# Reading the interface of a minibinder, mutation by mutation

The target is a bacterial DUF1905 domain-containing protein.

Target sequence: MAAAPPVSVTGRAEVRAIDERLLLPLPAEASGALPSRGQVAADAVLDGHALSTVIEPDGRQGHWLRIDDELRQALDLRDGAAVEFTLTPTRTWPEPAIPEDFAAALAEADDLEETWASITPMARWEWVRWIGATRSEDTRARRVAVSVDRLRHGARRPCCFNLASCTDPDLSRSGKLRI

Starting minibinder sequence: GKVTKEDIYRVLLELIKKHLPNQHISEEDIELSHESLVKAVEGGFDPDLPLQILKNHARLIDDPKEREEYLTDYEALKEFFRLIEEIRKRKGEQ

Computed backbone of the complex, before any changes:
Amino acid sequence: MAAAPPVSVTGRAEVRAIDERLLLPLPAEASGALPSRGQVAADAVLDGHALSTVIEPDGRQGHWLRIDDELRQALDLRDGAAVEFTLTPTRTWPEPAIPEDFAAALAEADDLEETWASITPMARWEWVRWIGATRSEDTRARRVAVSVDRLRHGARRPCCFNLASCTDPDLSRSGKLRI
Amino acid sequence: GKVTKEDIYRVLLELIKKHLPNQHISEEDIELSHESLVKAVEGGFDPDLPLQILKNHARLIDDPKEREEYLTDYEALKEFFRLIEEIRKRKGEQ
């Protein structure tokens, strides 16, 4: 039995800066139409520019889109820019960018290559998300080590009570996107 | 009564042993890896939201074995909150 295709969500949103980071908070109507209050993989079209992305929760049961340097440069985005969007939730998750320290730890753990490839793409995003949810270098290093140890011993996902929170350490306060 | 960190770690160790019997994890590593769950129990929480997310994410996974992983985590988290609530009731009756 084939699942029905997800419904596209269209709208207009305004780019926002928090400190020097740009992001695209979604209007409540668009966010409410998404299939999860947590992370949502989607094919996005922003002002005609297509990309595959993972839509992030904001800790207030809403969502925001990450604007990386490539997207910012492609659309010449600035604080306050209006963006037309079409978001189509997808079952095909893009691969997360694995930060250098975690990538190095995974590479040194030869025994984990099959495991890392076999967990779900959703789970890979959750591990990266948890490792990065701190500004402390010591805590981050410990999370990398614990992630490797947990994966080695059968865990396929980190413990996630924060599935609907904003965990970006630069953009959030107490699990919520800063206003 | 009040649920203590010792209560929480005991429940977590029980559930890890049940679901991941080969994992030998120190109490320090349990605390770090389950920090958000511990904080939720200590500070009050809405258990329904993370449970709904796990169930919704499972519905988006086509491979039945991978989907079952999320459903197993969903059931484990439900059991965790049920066990914590039982401890609260016992301590409240004393």

Every structure and every effect on binding described here is a computational prediction, not a measurement.

## The binder's helical faces

The starting design is the first reference, the best design so far. Its Tyr70, in helix 4, hydrogen-bonds to the target's Thr120, Glu126 and Ala123 backbone and rests against Met122 and Arg157. Does phenylalanine in place of Tyr70 make a stronger binder, a weaker one, or no difference? The prediction is a much weaker binder. No reliable bound arrangement emerges, suggesting that the hydroxyl helps anchor the starting pose.

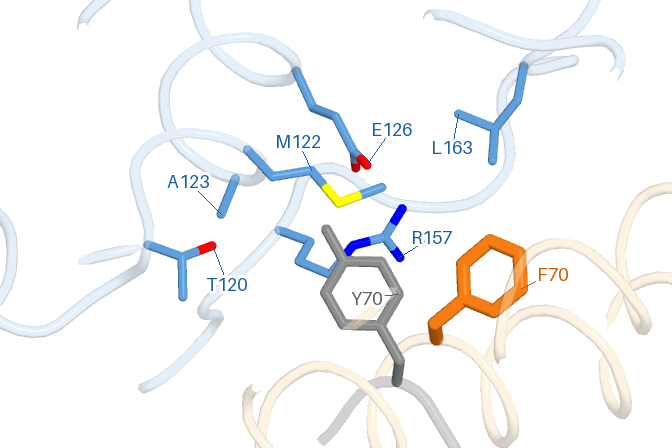
Phenylalanine (orange) in place of binder Tyr70 (gray), with target residues including Thr120, Met122 and Glu126 in blue. Here and below, any dashes link polar atoms that lie close in one sampled model; the discussion ignores those that don't recur across predictions.

Binder Ser36, in helix 2, only grazes target Cys159, Phe161 and Asn162. Is it true that a candidate with proline in its place binds less tightly than the reference? It is, according to the prediction. Proline just brushes target Trp130 and Arg143, and binder Leu20 loses its contacts. Lacking a backbone NH, proline may distort the helix.

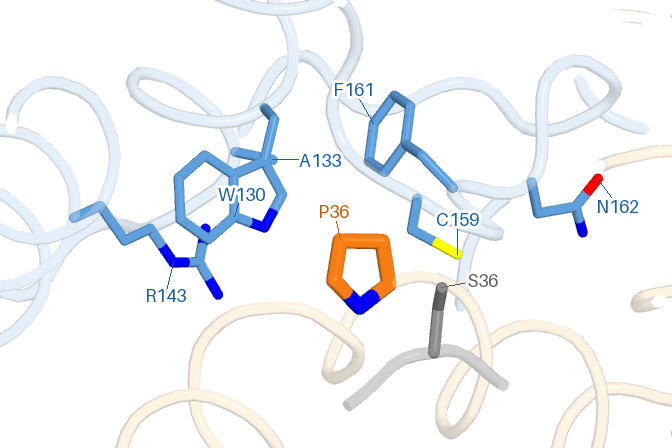
Proline in place of binder Ser36, with target Trp130, Arg143, Cys159 and Phe161.

Binder Leu54, in helix 3, lies against target Leu163. Would glutamate in its place hurt binding? Yes, predicted binding suffers badly. Glutamate keeps that contact and adds a salt bridge to target Arg157, but the pairing probably cannot repay the cost of stripping water from a charge beside a hydrophobic residue.

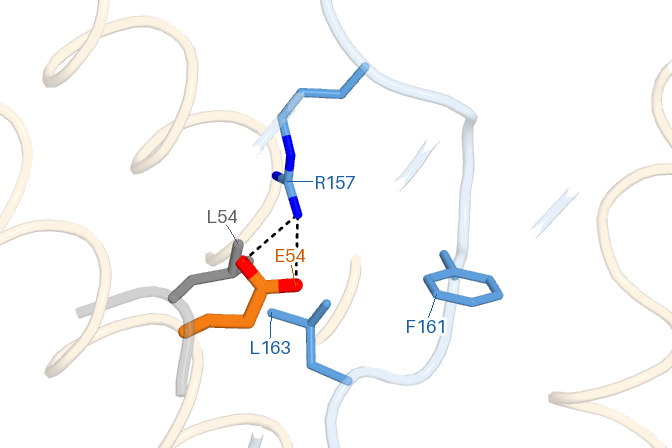
Glutamate in place of binder Leu54, with target Arg157, Phe161 and Leu163.

Binder Ser33, in helix 2, touches target Trp130. Does tryptophan in place of Ser33 cost any binding? No, the candidate gains predicted binding and becomes the reference. The indole meets both Trp130 and Cys159 of the target, and the pose shifts, bringing binder His24 against target His153 and binder Glu28 against target Val146. A less polar side chain may suit this patch.

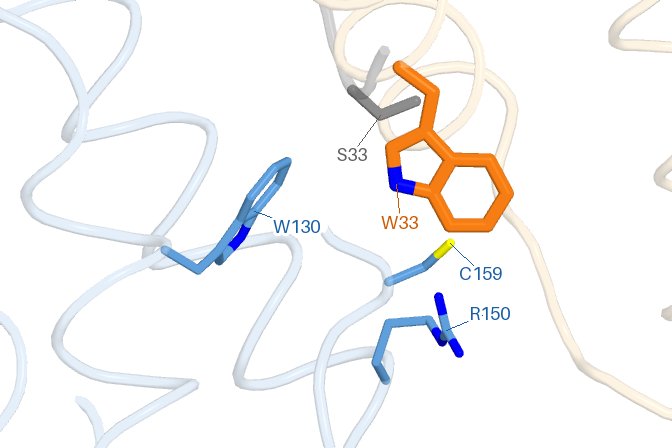
Tryptophan in place of binder Ser33, with target Trp130, Arg150 and Cys159, and the old binder overlaid on the new pose.

Binder Glu66, in helix 4, now hydrogen-bonds to target Thr120 and forms a salt bridge with target Arg156. What does lysine in its place do to complex formation? The complex is predicted to be strongly disfavored. The binder cannot be placed with confidence, plausibly because lysine cannot accept those hydrogen bonds and repels the arginine.

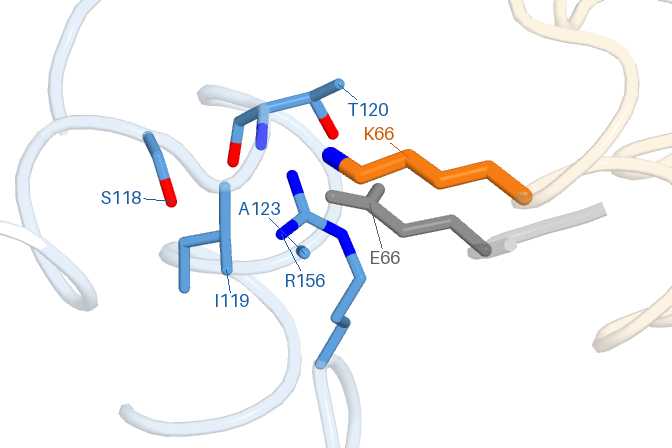
Lysine in place of binder Glu66, overlaid on the earlier pose, with target Thr120 and Arg156.

Binder Leu32 nestles among target Trp130, Arg142, Arg143 and Val146, while binder Tyr70 hydrogen-bonds to target Glu126 and touches Met122 and Arg157. With phenylalanine in place of both, is binding stronger, weaker or unchanged? It is predicted to be far weaker, with no dependable pose. Phenylalanine at position 70 is damaging alone in the starting design, so this candidate says little about position 32.

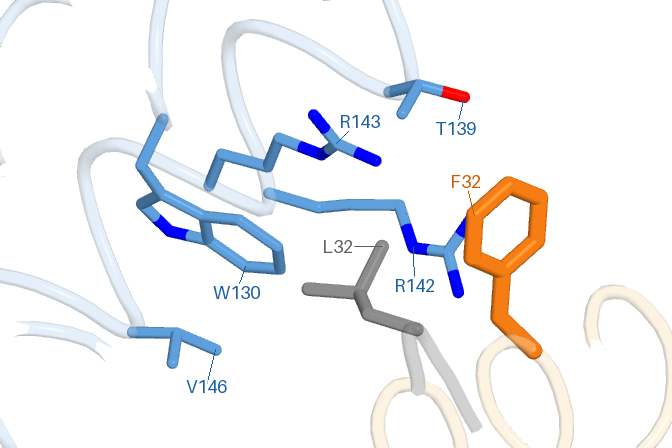
Phenylalanine in place of binder Leu32, overlaid on the earlier pose, with target Trp130, Arg142, Arg143 and Val146.

Binder Glu35 pairs with target Arg142, and binder Glu66 holds target Thr120 and Arg156. Is it true that tyrosine in place of Glu35, with serine in place of Glu66, loosens binding? Yes, the candidate is expected to bind less tightly. Tyrosine finds no lasting partner, while serine manages a hydrogen bond to target Arg156. The lost salt bridges are a likely cause, though the two mutations cannot be separated.

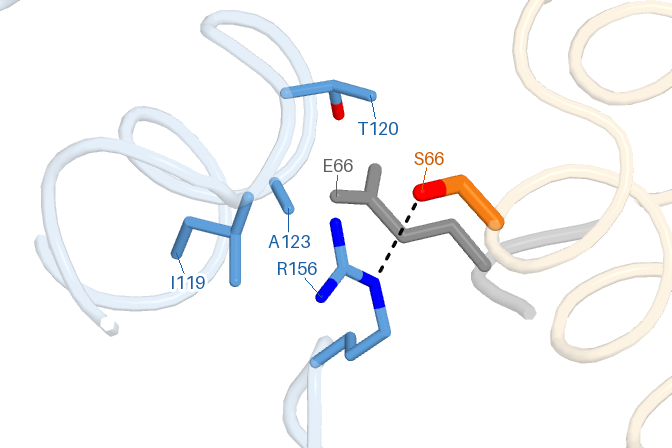
Serine in place of binder Glu66, with target Thr120, Ala123 and Arg156.

## Helix 3 and the charged contacts of its neighbors

In helix 3, binder Ile53 sits against target Arg37, Gly38, Leu163 and Ala164, and the backbone of binder Leu60 hydrogen-bonds to target Arg91. Would lysine in place of Ile53, with methionine in place of Leu60, hurt binding? No, the pair is predicted to help, and both mutations join the reference. Lysine only skims target Gln39, while methionine keeps the backbone bond and reaches target Met122. The pose shifts again, bringing binder Leu12 and Leu15 onto target Phe161. This new hydrophobic packing may explain the gain.

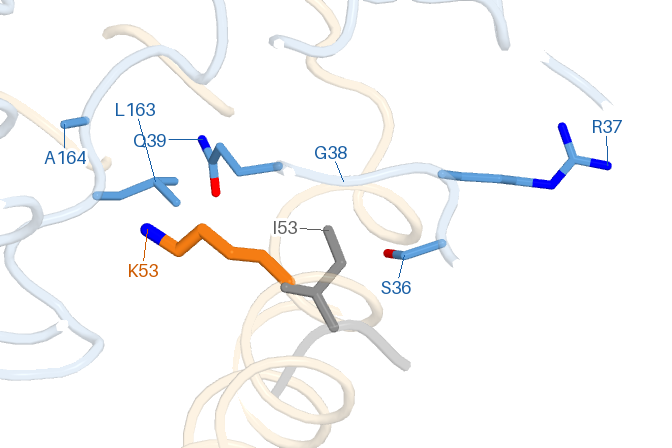
Lysine in place of binder Ile53, with target Arg37, Gly38, Gln39 and Leu163.

Binder Glu35 still pairs with target Arg142, and binder Asp73 forms a salt bridge with target Arg157 while touching Cys160. Is there a cost to glycine in place of Glu35 together with arginine in place of Asp73? Yes, a great deal of predicted binding is lost, and no convincing pose remains. Both salt bridges are forfeited, glycine may loosen helix 2, and the new arginine probably repels target Arg157.

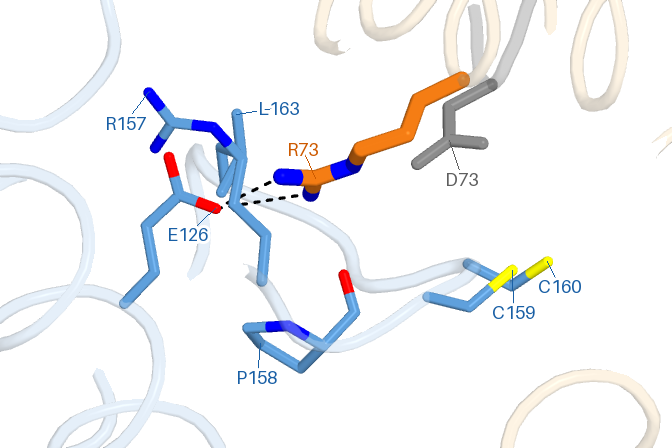
Arginine in place of binder Asp73, with target Glu126, Arg157 and Cys160.

Binder Gln52 leans on target Arg37, and in this pose binder Tyr70 simply rests against target Arg157. How does complex formation respond to glutamate in place of Gln52 and valine in place of Tyr70? It is predicted to be about the same, so the reference stays. Glutamate gains a salt bridge to target Arg37, and valine keeps the contact with target Arg157. Tyrosine may matter less when its hydroxyl is not engaged, or the new bridge may offset a loss.

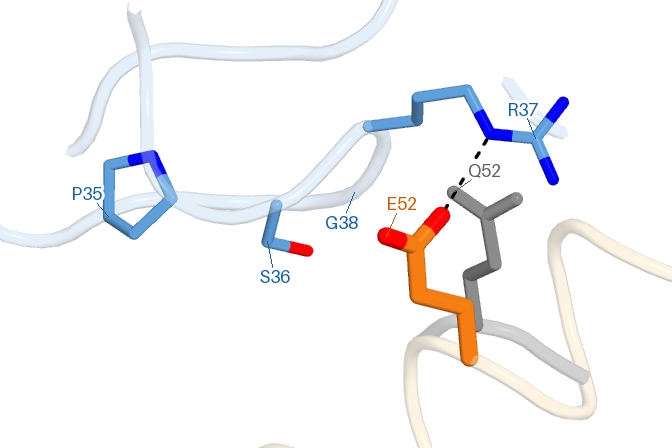
Glutamate in place of binder Gln52, with target Ser36, Arg37 and Gly38.

Binder Met60 touches target Met122 and bonds through its backbone to target Arg91. Does lysine in its place give a stronger binder, a weaker one, or no change? The computed result is a weaker binder. Lysine loses both interactions and hardly reaches target Gln39 and Arg91. A positive charge seems ill suited to a spot between a methionine and an arginine.

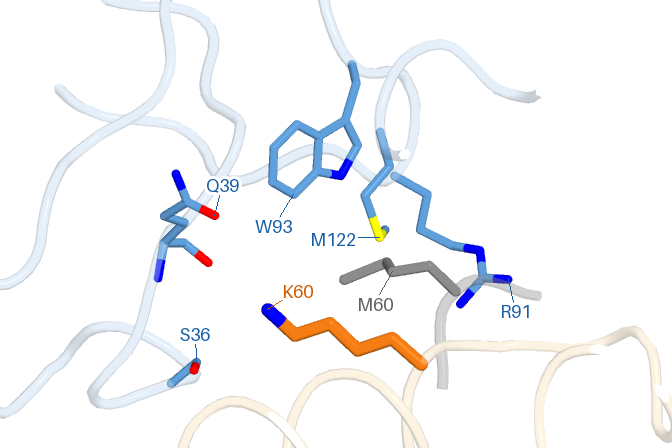
Lysine in place of binder Met60, with target Gln39, Arg91, Trp93 and Met122.

## Around the target's Arg150, Phe161 and Arg37

Binder Gln23, in the loop after helix 1, hydrogen-bonds to target Arg150. Is it true that leucine in its place weakens binding? No, predicted binding is roughly equal, and glutamine stays. Leucine lies against the same arginine, so nonpolar contact may stand in for the hydrogen bond.

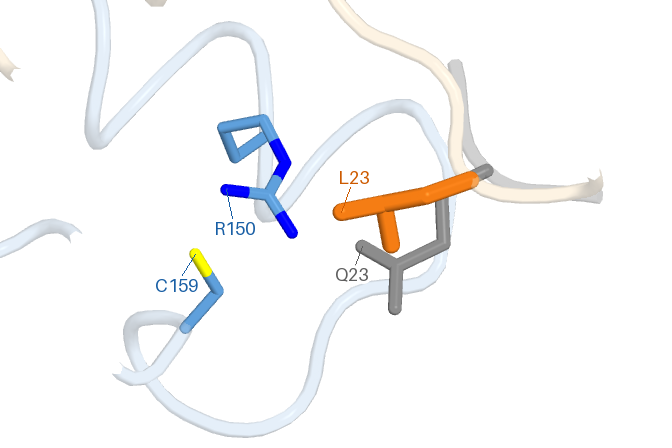
Leucine in place of binder Gln23, with target Arg150 and Cys159.

Binder Leu12 touches target Phe161, and binder Glu31 forms a salt bridge with target Arg142. Would phenylalanine in place of Leu12, with aspartate in place of Glu31, do any harm? No, the pair is predicted to be essentially neutral, and neither is kept. The new ring still meets target Phe161, while the shorter acid scarcely reaches its arginine. That bridge may be dispensable, although opposing effects could cancel.

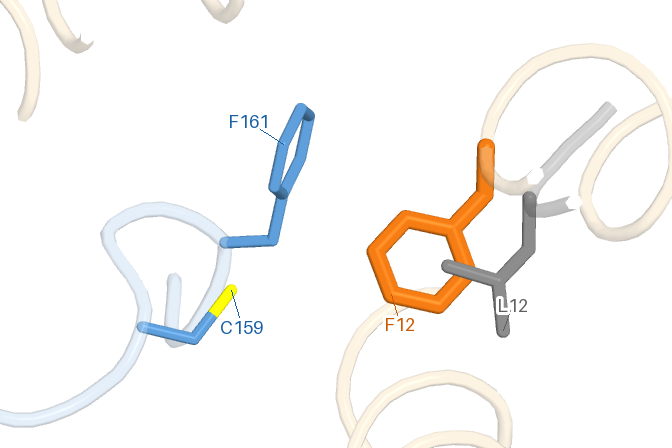
Phenylalanine in place of binder Leu12, with target Cys159 and Phe161.

Binder Asn56 contacts target Ser36, and binder Asp62 pairs with target Arg91. Do aspartate in place of Asn56 and glutamate in place of Asp62 cost anything? No, modelled binding holds, and the reference is unchanged. The new aspartate adds a hydrogen bond to the backbone of target Arg37, while the glutamate loses the salt bridge. The two changes may balance, or both may be minor.

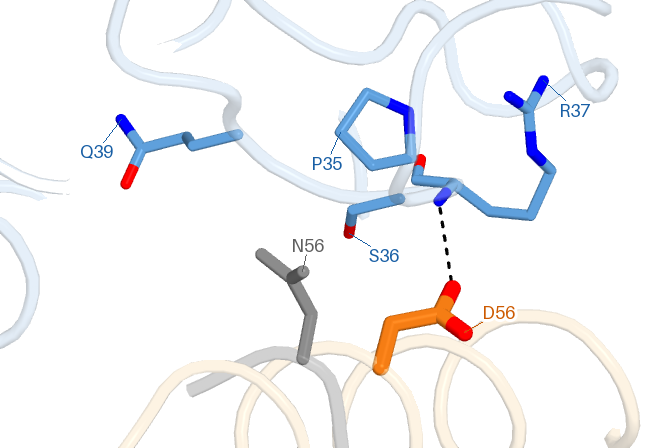
Aspartate in place of binder Asn56, with target Ser36, Arg37 and Gln39.

Binder Trp33 now spreads across target Trp130, Arg150, Cys159 and Phe161. What does alanine in its place do to complex formation? The complex is predicted to be favored, and this candidate becomes the reference. Alanine touches only target Phe161, but binder Asp29 gains a salt bridge to target Arg150 and no longer sits close to the like charge of target Asp149. Less bulk may let helix 2 settle better in the current pose. Tryptophan and alanine are both less polar than the original serine, which could be their shared advantage.

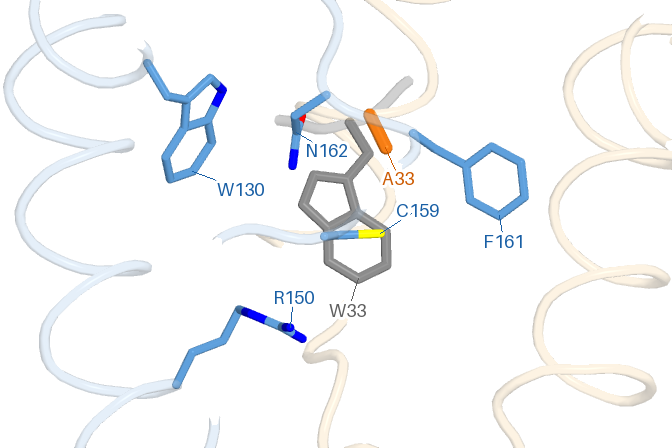
Alanine in place of binder Trp33, with target Trp130, Arg150, Cys159 and Phe161.

Binder Lys53 makes only glancing contact with target Ser36 and Gln39. With the original isoleucine in its place, is binding stronger, weaker or unchanged? The prediction is no real change, so lysine remains. Isoleucine settles against target Gly38, while binder Asp48 loses a salt bridge to target Arg37. This tolerance suggests that Met60 contributes more than Lys53 to their joint gain, although position 33 now differs too.

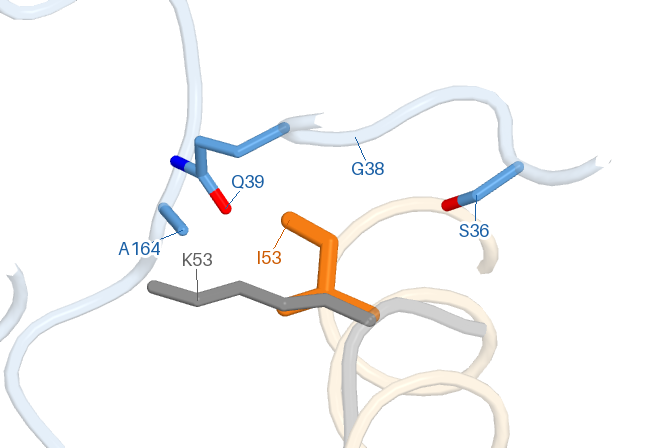
Isoleucine in place of binder Lys53, with target Ser36, Gly38 and Gln39.

## Along the target from Asp149 to Cys160

The binder's loop residue His24 hydrogen-bonds to target Asp149, bonds through its backbone to target Arg150 and rests on target His153. Is it true that threonine in its place loosens binding? Yes, the candidate is predicted to bind less tightly. Only the contact with His153 survives, probably because the short, branched side chain cannot reach the aspartate and seats the loop differently.

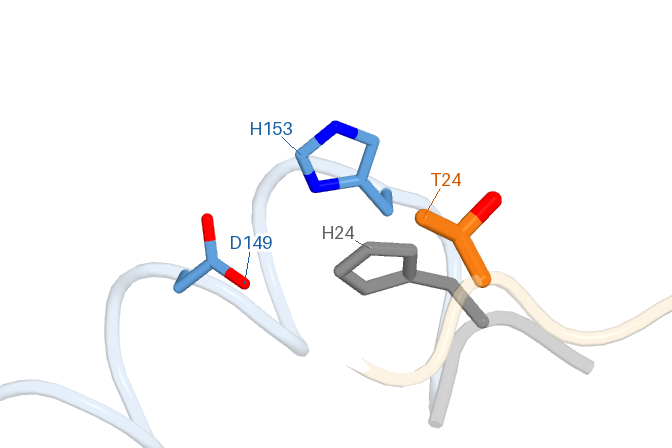
Threonine in place of binder His24, with target Asp149 and His153.

Binder Asp73 still pairs with target Arg157 and touches target Cys160. Would lysine in its place hurt binding? Yes, predicted binding suffers. Lysine finds a salt bridge to target Glu126 and a hydrogen bond to the backbone of target Pro158, but the original bridge is gone, and binder Asp46 and Asp48 lose theirs to target Arg37. Together with the arginine candidate, this suggests that an acid fits position 73 better than a base.

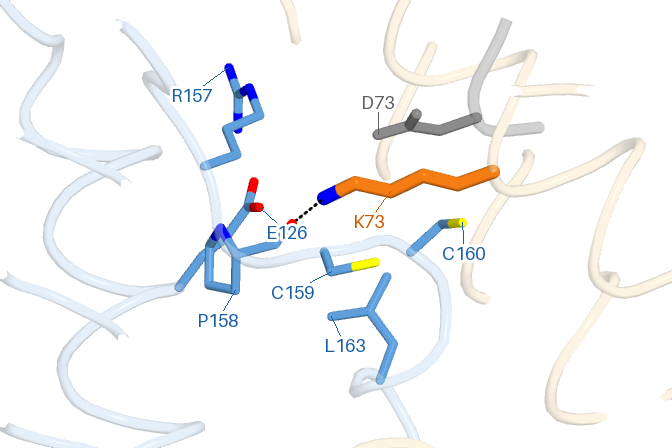
Lysine in place of binder Asp73, with target Glu126, Arg157, Pro158 and Cys160.

## The whole interface

The best design carries alanine in place of Ser33, lysine in place of Ile53 and methionine in place of Leu60. It is predicted to bind far better than the starting design, with a confidently modelled interface.

Final sequence: GKVTKEDIYRVLLELIKKHLPNQHISEEDIELAHESLVKAVEGGFDPDLPLQKLKNHARMIDDPKEREEYLTDYEALKEFFRLIEEIRKRKGEQ

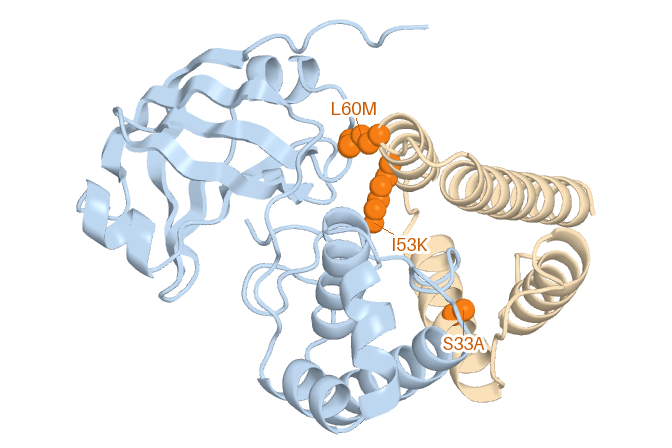
The final complex, with the target pale blue, the binder pale orange and side chains that differ from the start as orange spheres.

What does this target want from a binder? The predictions favor a hydrophobic cradle for its Phe161 and Leu163, built from binder residues including Leu12, Leu15, Leu37, Leu77, Phe80 and Phe81, though most of these are not varied here. They favor small, nonpolar alanine at binder position 33 in the final pose, next to Leu32, which covers target Trp130 and Val146. At binder position 60 they favor an uncharged, flexible side chain such as methionine, facing target Trp93 and Met122.

Around that core, the predictions favor acids at binder positions 66 and 73, facing target Arg156 and Arg157, and histidine at position 24 to reach target Asp149. Tyrosine, which can hydrogen-bond to target Glu126, is the safest choice at binder position 70, although valine is tolerated alongside Glu52 in a later pose. Binder positions 23 and 53 accept either the polar or the hydrophobic residues tried.

In the binder, the predictions argue against positive charges at positions 60, 66 and 73, glutamate at 54, proline at 36 and, at least in the earlier poses, phenylalanine at 70. A new salt bridge alone is no reason to keep a mutation, since candidates can gain one and still lose predicted binding.